# Side-chain substitutions in a minibinder for a Bacillales Nudix hydrolase domain

The target is a Nudix hydrolase domain-containing protein from Bacillales. Its site includes an N-terminal stretch from Phe5 to His10, a loop from Ala88 to Ser90, and a region bordered by Val43, Arg44, Phe93 and Ile136. A 64-residue binder meets it mainly through its second helix and terminal loops. All structures and binding effects here come from computation, and none is measured.

Target sequence: MKTFFDNNGHQVDFSSKDEFGDAWHVLVLTCWNGRWVVTRHKVRGLEFPGGKREKGETIEEAAVREVYEETGGKVDKLLYLGQYRVHAVSGPFIKSIYFAELTELVRKDDYLETEGPVLLDKLPDHLKTDSRYSFIMRDEVIPLSIDRLRQILPDCKSYQ

Starting binder: NKSKPMTEDAKKEIEELNKKMGKLKREILKKKKNGEDSTEIQEEFQKLLKRKEEILIEYGQFRI

Each variant is built on and compared with the template, the best design so far. Substitutions are always in the binder, and their contact partners are target residues.

## S3A, K4R, G22A and R63K

Binder Ser3 touches Val43 and hydrogen-bonds to Arg44, Lys4 grazes Val43, and Gly22 has no steady partner. Arg63 rests on Phe93 and hydrogen-bonds to His25, Ser90 and Gly91.

Predicted binding is essentially unchanged, and the template stays. The bonds to target Arg44, Ser90 and Gly91 disappear, suggesting that they contribute little.

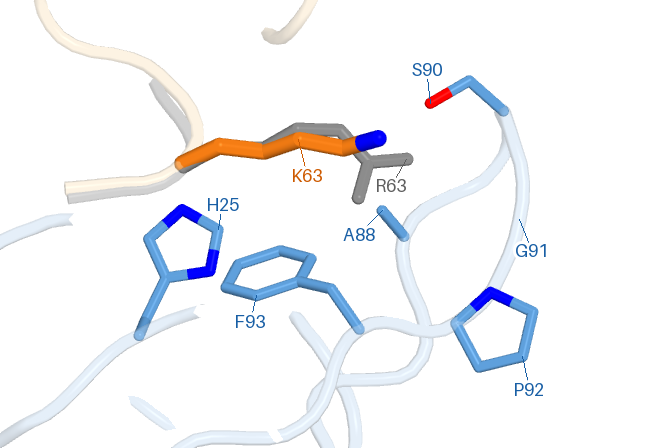
R63K near target His25, Ser90 and Phe93, with the old side chain gray, the new one orange and target residues blue. These views use one predicted model apiece and draw its polar contacts as dashes; the text follows the consensus of the predictions, so the two can differ.

## S3T, P5E, L56G and R63P

Binder Ser3 and Pro5 lie against Val43, Leu56 against Asn8, and Arg63 against Phe93.

The calculation disfavors this variant. Binder Pro63 keeps Phe93 but loses arginine's hydrogen bonds, while Gly56 leaves Asn8. Glycine may also loosen the helix.

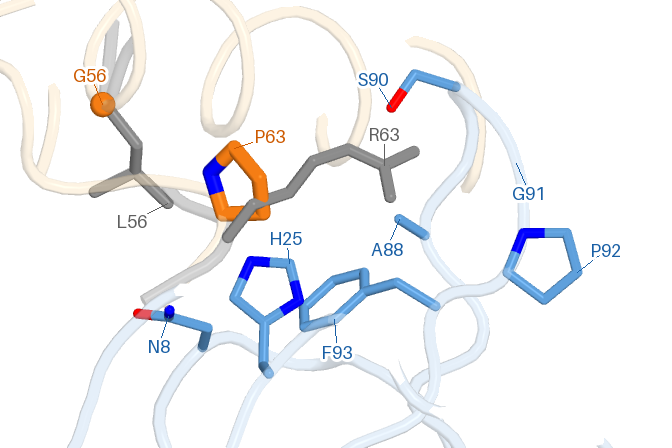
R63P and L56G with target Asn8, His25 and Phe93.

## M21F, K25E and F62L

Binder Met21 brushes Asn8 and Gly9, Lys25 sits against Phe5, and Phe62 against Ala88.

Predicted binding is much weaker. Positions 21 and 25 lose steady contact, and Leu62 only skims the surface. Glutamate is probably a poorer partner than lysine for the ring of target Phe5.

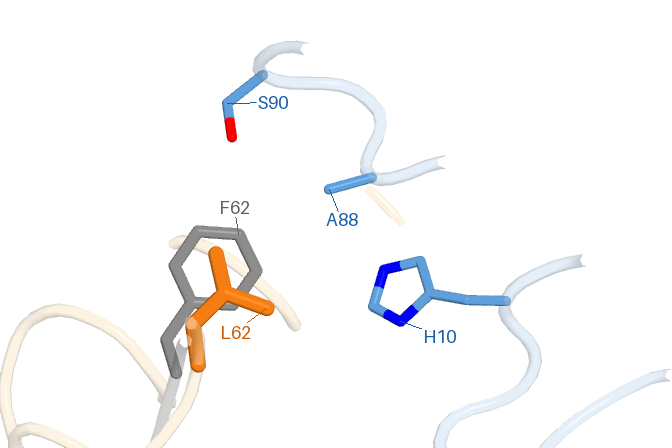
F62L beside target His10, Ala88 and Ser90.

## N1Q, R63F and I64H

Binder Asn1 has no steady partner, and Arg63 bonds to His25, Ser90 and Gly91. Ile64 contacts Arg44, Phe135 and Ile136, with a backbone bond to Lys95.

These substitutions are predicted to strengthen binding, and the variant becomes the template. Binder Phe63 rests against His25 and Phe93. His64 hydrogen-bonds to the backbone of Phe48 and Gly50, and both new residues bond to Arg44 through their own backbones. Aromatic packing and a polar ring that reaches exposed backbone plausibly share the credit.

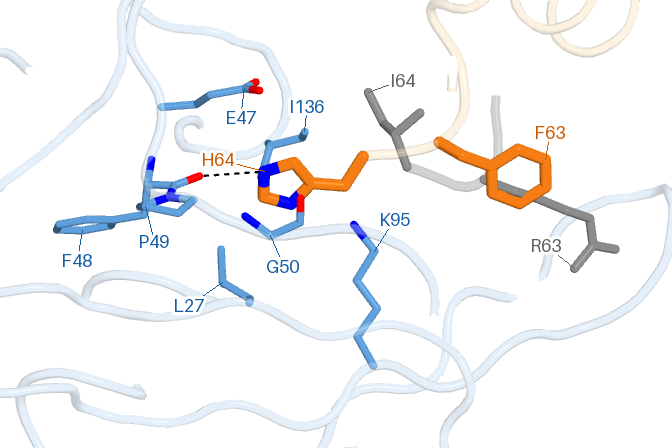
I64H and R63F near target Phe48, Gly50 and Ile136.

## K2R, L49R, K52E and L56Y

Binder Lys2 grazes Glu113, and Leu49 sits against Gly9, His10 and Val89. Lys52 and Leu56 touch Asn8, the lysine also bonding to its backbone.

The calculation strongly disfavors the variant and finds no reliable binding arrangement. Placing charged arginine in leucine's nonpolar seat is one possible cause.

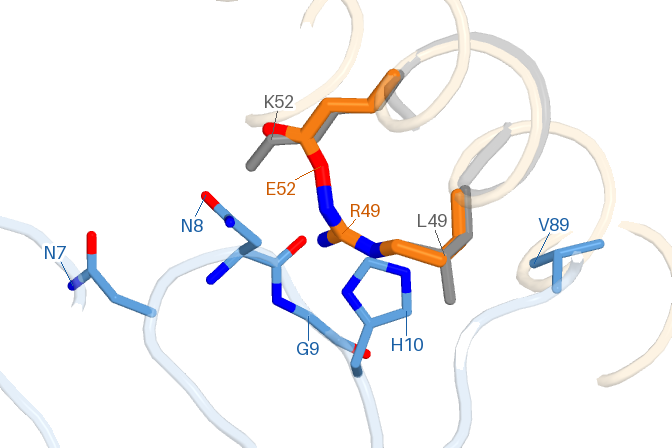
L49R and K52E, overlaid on the template's pose, with target Asn8, His10 and Val89.

## F45H, G60Q and H64F

Binder Phe45 brushes Gly9, Gly60 brushes Arg44, and His64 bonds to the Phe48 and Gly50 backbone.

The changes are predicted to destabilize the complex greatly. Binder Phe64, whose ring cannot make those bonds, shifts to contacts like those of the original isoleucine. Its neighbor Phe63 loses target His25 and Arg44, and His45 makes no steady contact.

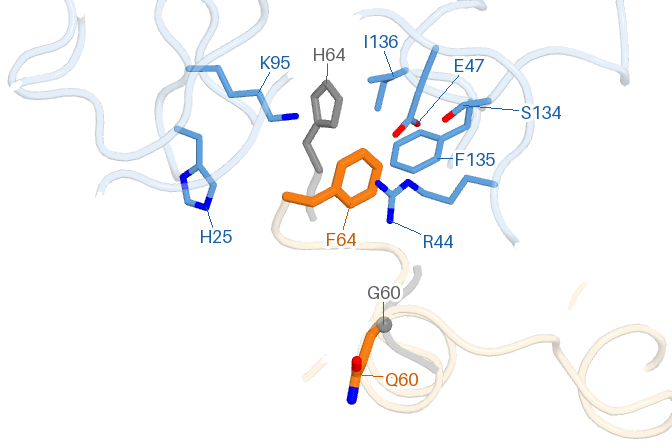
H64F and G60Q near target Arg44, Lys95 and Phe135.

## S3A, K4R and F45Y

Binder Ser3 touches Val43 and now bonds to Glu113. Lys4 grazes Val43, and Phe45 grazes Gly9.

The calculation favors this variant, which becomes the template. Binder Tyr45 lies against Phe5 and hydrogen-bonds to the Gly9 backbone, while Ala3 keeps only Val43. The added hydroxyl is the likeliest source of the gain, since S3A and K4R were part of an earlier neutral variant.

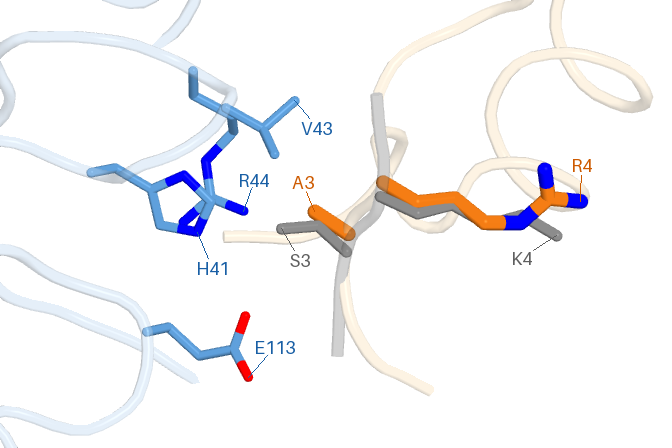
S3A and K4R with target Val43, Arg44 and Glu113.

## A3L, K50M and H64G

Binder Ala3 contacts Val43 and Lys50 contacts Val89. His64 bonds to Phe48 and Gly50 and touches Ile136.

Binding is predicted to weaken sharply. Leu3 reaches more of the target and Met50 keeps Val89, but Gly64 only skims its surroundings. Removing the terminal side chain probably costs an anchor.

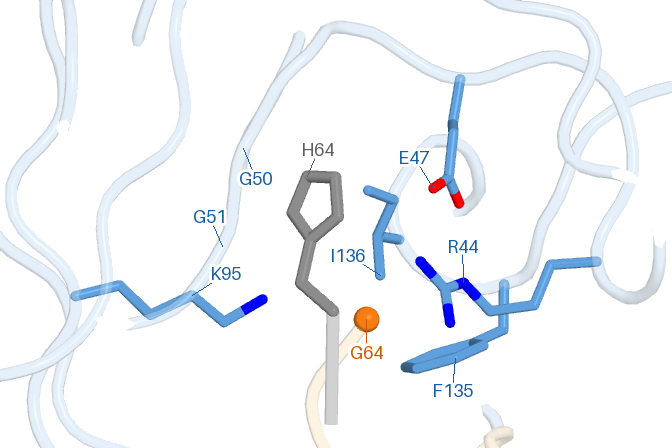
H64G among target Gly50, Lys95 and Ile136.

## K23A, I41L, Q61L and F63G

Binder Lys23 and Ile41 have no steady partners. Gln61 touches Val43, while Phe63 lies against His25 and Phe93 and bonds to Arg44.

Predicted binding is weaker. Binder Gly63 makes just a backbone bond to His25, and His64 loses its bond to Phe48. The missing ring may leave the whole tail less well seated.

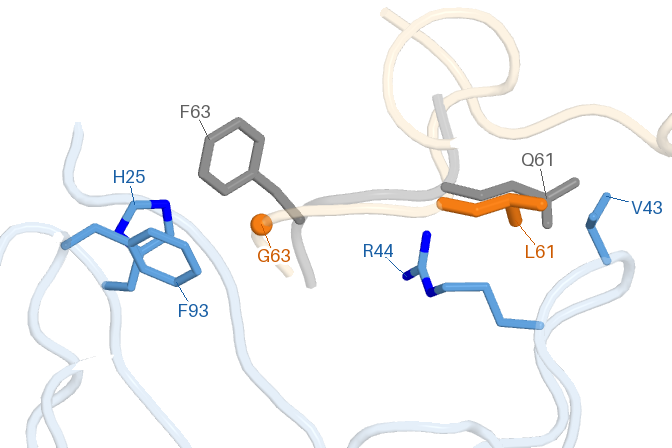
F63G and Q61L with target His25, Val43 and Phe93.

## R4D, L49M and H64M

Binder Arg4 grazes Val43, Leu49 sits on Gly9, His10 and Val89, and His64 bonds to Phe48 and Gly50.

This combination is heavily disfavored by the calculation, and its placement is uncertain. Methionine offers neither leucine's branched shape nor histidine's ring nitrogens, and either loss could matter.

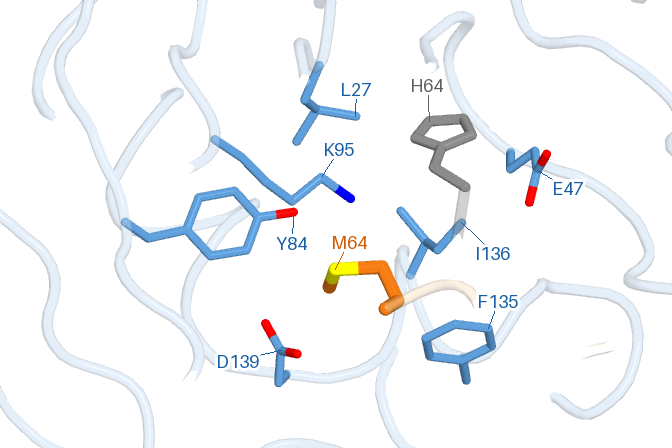
H64M, overlaid on the template's pose, near target Lys95, Phe135 and Ile136.

## L29Q, L49A and H64F

Binder Leu29 has no steady partner, whereas Leu49 meets Gly9, His10 and Val89, and His64 holds Phe48 and Gly50.

Predicted binding is far weaker, with no dependable model of the complex. Alanine probably underfills leucine's space, and phenylalanine again removes the ring's hydrogen bonding.

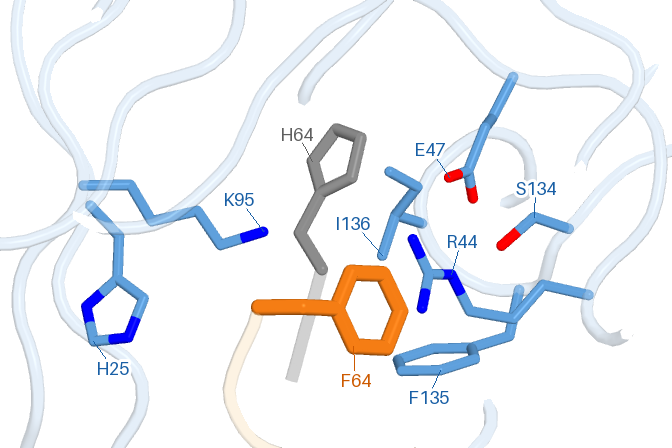
H64F near target Arg44, Phe135 and Ile136.

## E8K, L29A and H64P

Binder Glu8 and Leu29 make no steady target contact, while His64 bonds to Phe48 and Gly50.

Predicted binding stays about level, so the template is kept. The tail rearranges: Pro64 rests on Phe93 and bonds through its backbone to target Lys52, and Phe63 trades its packing for a backbone bond to His25. This alternative arrangement apparently compensates, so histidine is not indispensable.

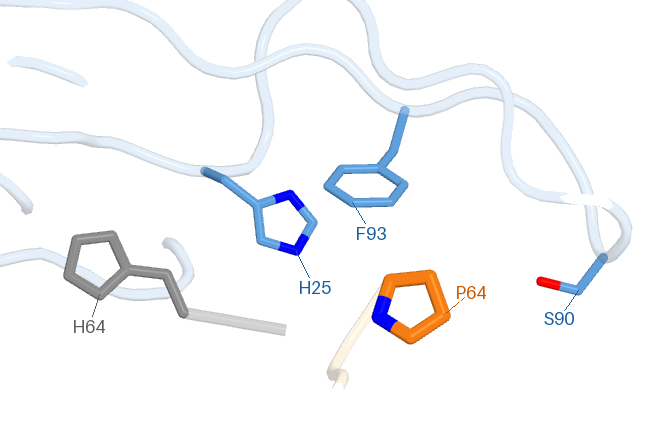
H64P with target His25, Ser90 and Phe93, the old binder overlaid on the new pose.

## R4I, K52M and F63Y

Binder Arg4 grazes Val43, Lys52 bonds to the Asn8 backbone, and Phe63 sits against His25 and Phe93.

The variant is predicted to destabilize the complex. Met52 loses the bond. Binder Tyr63 bonds to Asp6 and shifts toward Val86, Phe135 and Ile136, while His64 loses Phe48 and Ile136. The hydroxyl may draw the tail out of place.

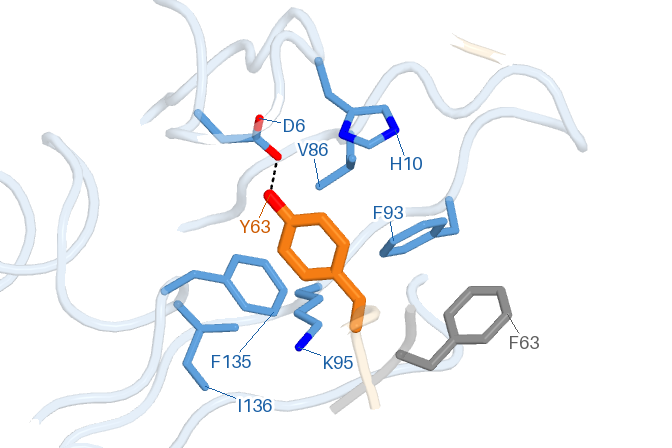
F63Y among target Asp6, Val86, Phe93 and Phe135.

## P5E, L49M and K52N

Binder Pro5 brushes Val43, Leu49 contacts Gly9, His10 and Val89, and Lys52 bonds to Asn8.

The calculation disfavors the variant by a wide margin. Met49 keeps leucine's partners, and Asn52 only grazes target Asn8. These modest contact changes do not explain so large a loss.

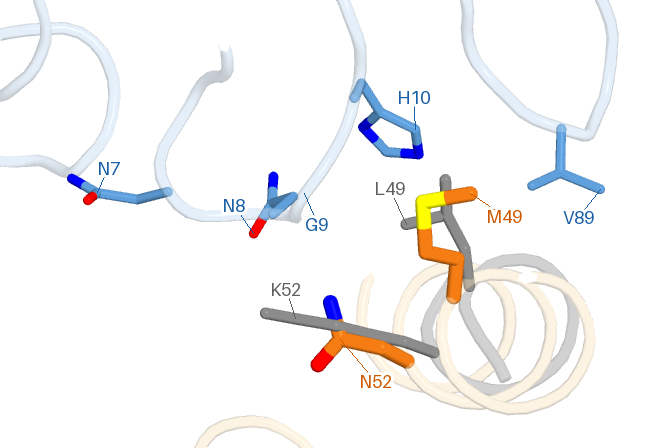
L49M and K52N with target Asn8, His10 and Val89.

## K25R, L29F, K52N and F62M

Binder Lys25 touches Phe5, Leu29 has no steady partner, and Lys52 bonds to Asn8. Phe62 lies against His10, Ala88 and Phe93.

Predicted binding is stronger, and all four substitutions enter the template. Binder Arg25 keeps Phe5, Asn52 bonds to the Asn8 backbone, Met62 keeps only His10, and Met21 settles against Gly9. Arginine's flat, charged end may suit the Phe5 ring, though no single cause is isolated. K52N alone is thus unlikely to explain the preceding loss.

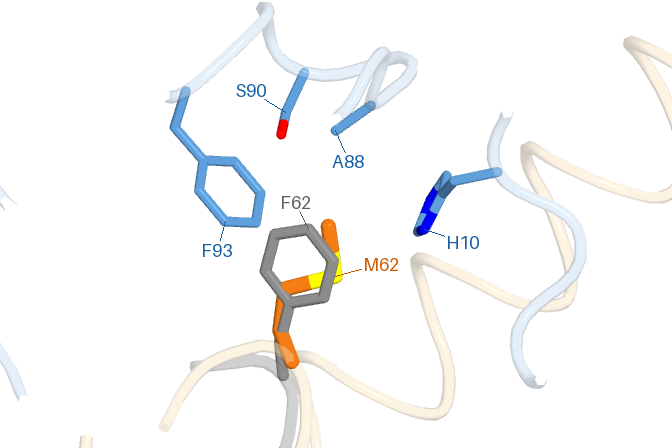
F62M beside target His10, Ala88 and Phe93.

## R25Q, Y45V and E53R

Binder Arg25 and Tyr45 touch Phe5, and Tyr45 bonds to Gly9. Glu53 hydrogen-bonds to His10, Ser90 and the backbone of Val89 and Ser90.

Binding is predicted to weaken greatly, and no reliable arrangement emerges. Arginine cannot accept hydrogen bonds as glutamate does, and both partners of target Phe5 become smaller.

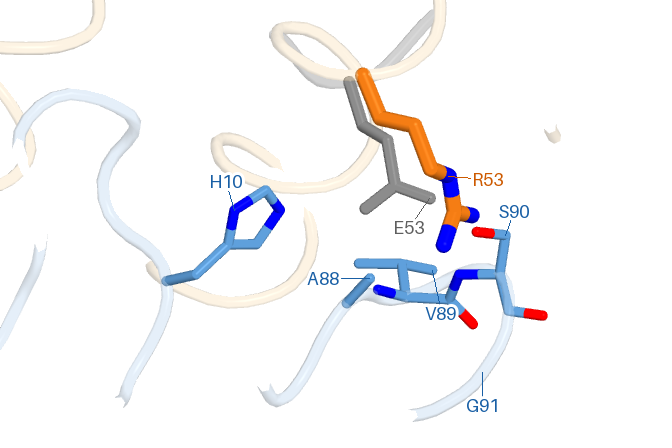
E53R, overlaid on the template's pose, with target His10, Val89 and Ser90.

## A3V, N18A, Y45F and F63L

Binder Ala3 touches Val43, and Asn18 skims Asn7 to Gly9. Tyr45 engages Phe5 and Gly9, and Phe63 contacts His25 and Phe93.

The calculation strongly disfavors these changes. Binder Phe45 loses both Phe5 and the Gly9 bond, again pointing to the hydroxyl. Leu63 keeps its partners, though it may fit them less well than a ring.

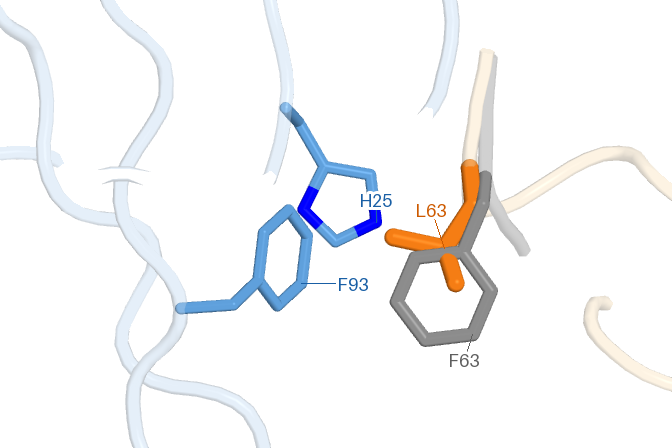
F63L against target His25 and Phe93.

## A3E, E53K and M62Q

Binder Ala3 touches Val43, Met62 touches His10, and Glu53 bonds to His10, Val89 and Ser90.

The complex is predicted to be much less stable, with no trustworthy placement. As with arginine, a positive charge at binder position 53 probably breaks the hydrogen-bond network.

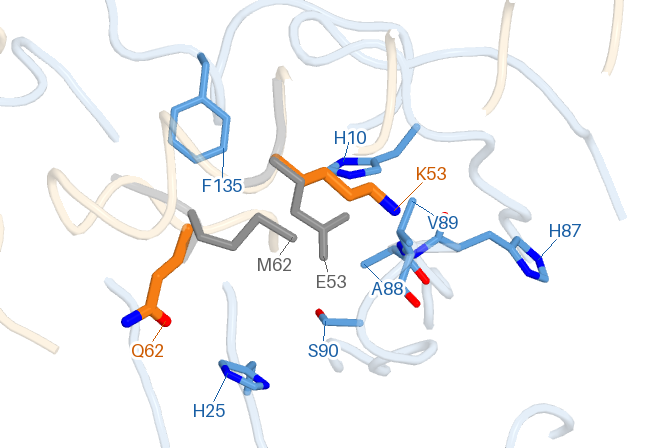
E53K and M62Q, overlaid on the template's pose, near target His10, Ala88 and Ser90.

## What the predictions favor

The best design is the variant that added K25R, L29F, K52N and F62M, and it retains N1Q, S3A, K4R, F45Y, R63F and I64H. Its interface is confidently modelled, and its predicted binding is far stronger than that of the starting binder.

Final binder: QKARPMTEDAKKEIEELNKKMGKLRREIFKKKKNGEDSTEIQEEYQKLLKRNEEILIEYGQMFH

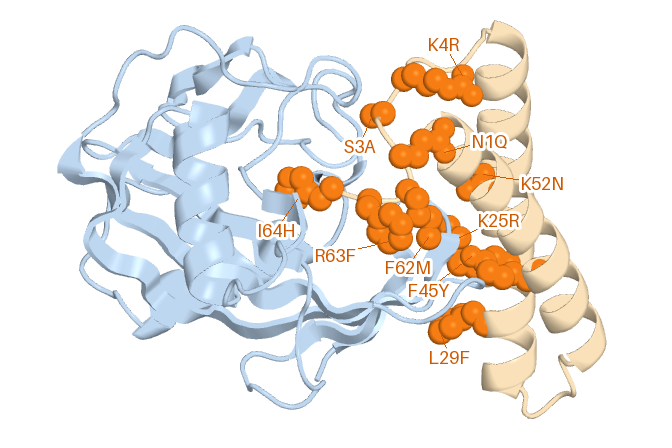
The final complex, with the target pale blue, the binder pale orange and side chains that differ from the start as orange spheres.

Because substitutions came in groups, each preference is an inference. On the binder's second helix, the predictions favor an acidic hydrogen-bond acceptor at 53 for target His10 and the Val89–Ser90 loop, and leucine at 49 against Gly9, His10 and Val89. Tyrosine at 45 supplies a ring for target Phe5 and a hydroxyl for the Gly9 backbone. Arginine or lysine at binder 25 also suits Phe5, and asparagine or lysine at 52 can bond to Asn8.

In the binder's tail, the predictions favor phenylalanine at 63 against target His25 and Phe93, and histidine at 64 for the Phe48 and Gly50 backbone, with proline a comparable alternative.

They argue against a positive charge at binder 53, replacing Leu49, losing the hydroxyl at 45 or the positive charge at 25, swapping Phe63 for glycine, leucine or tyrosine, and placing glycine, methionine or phenylalanine at 64.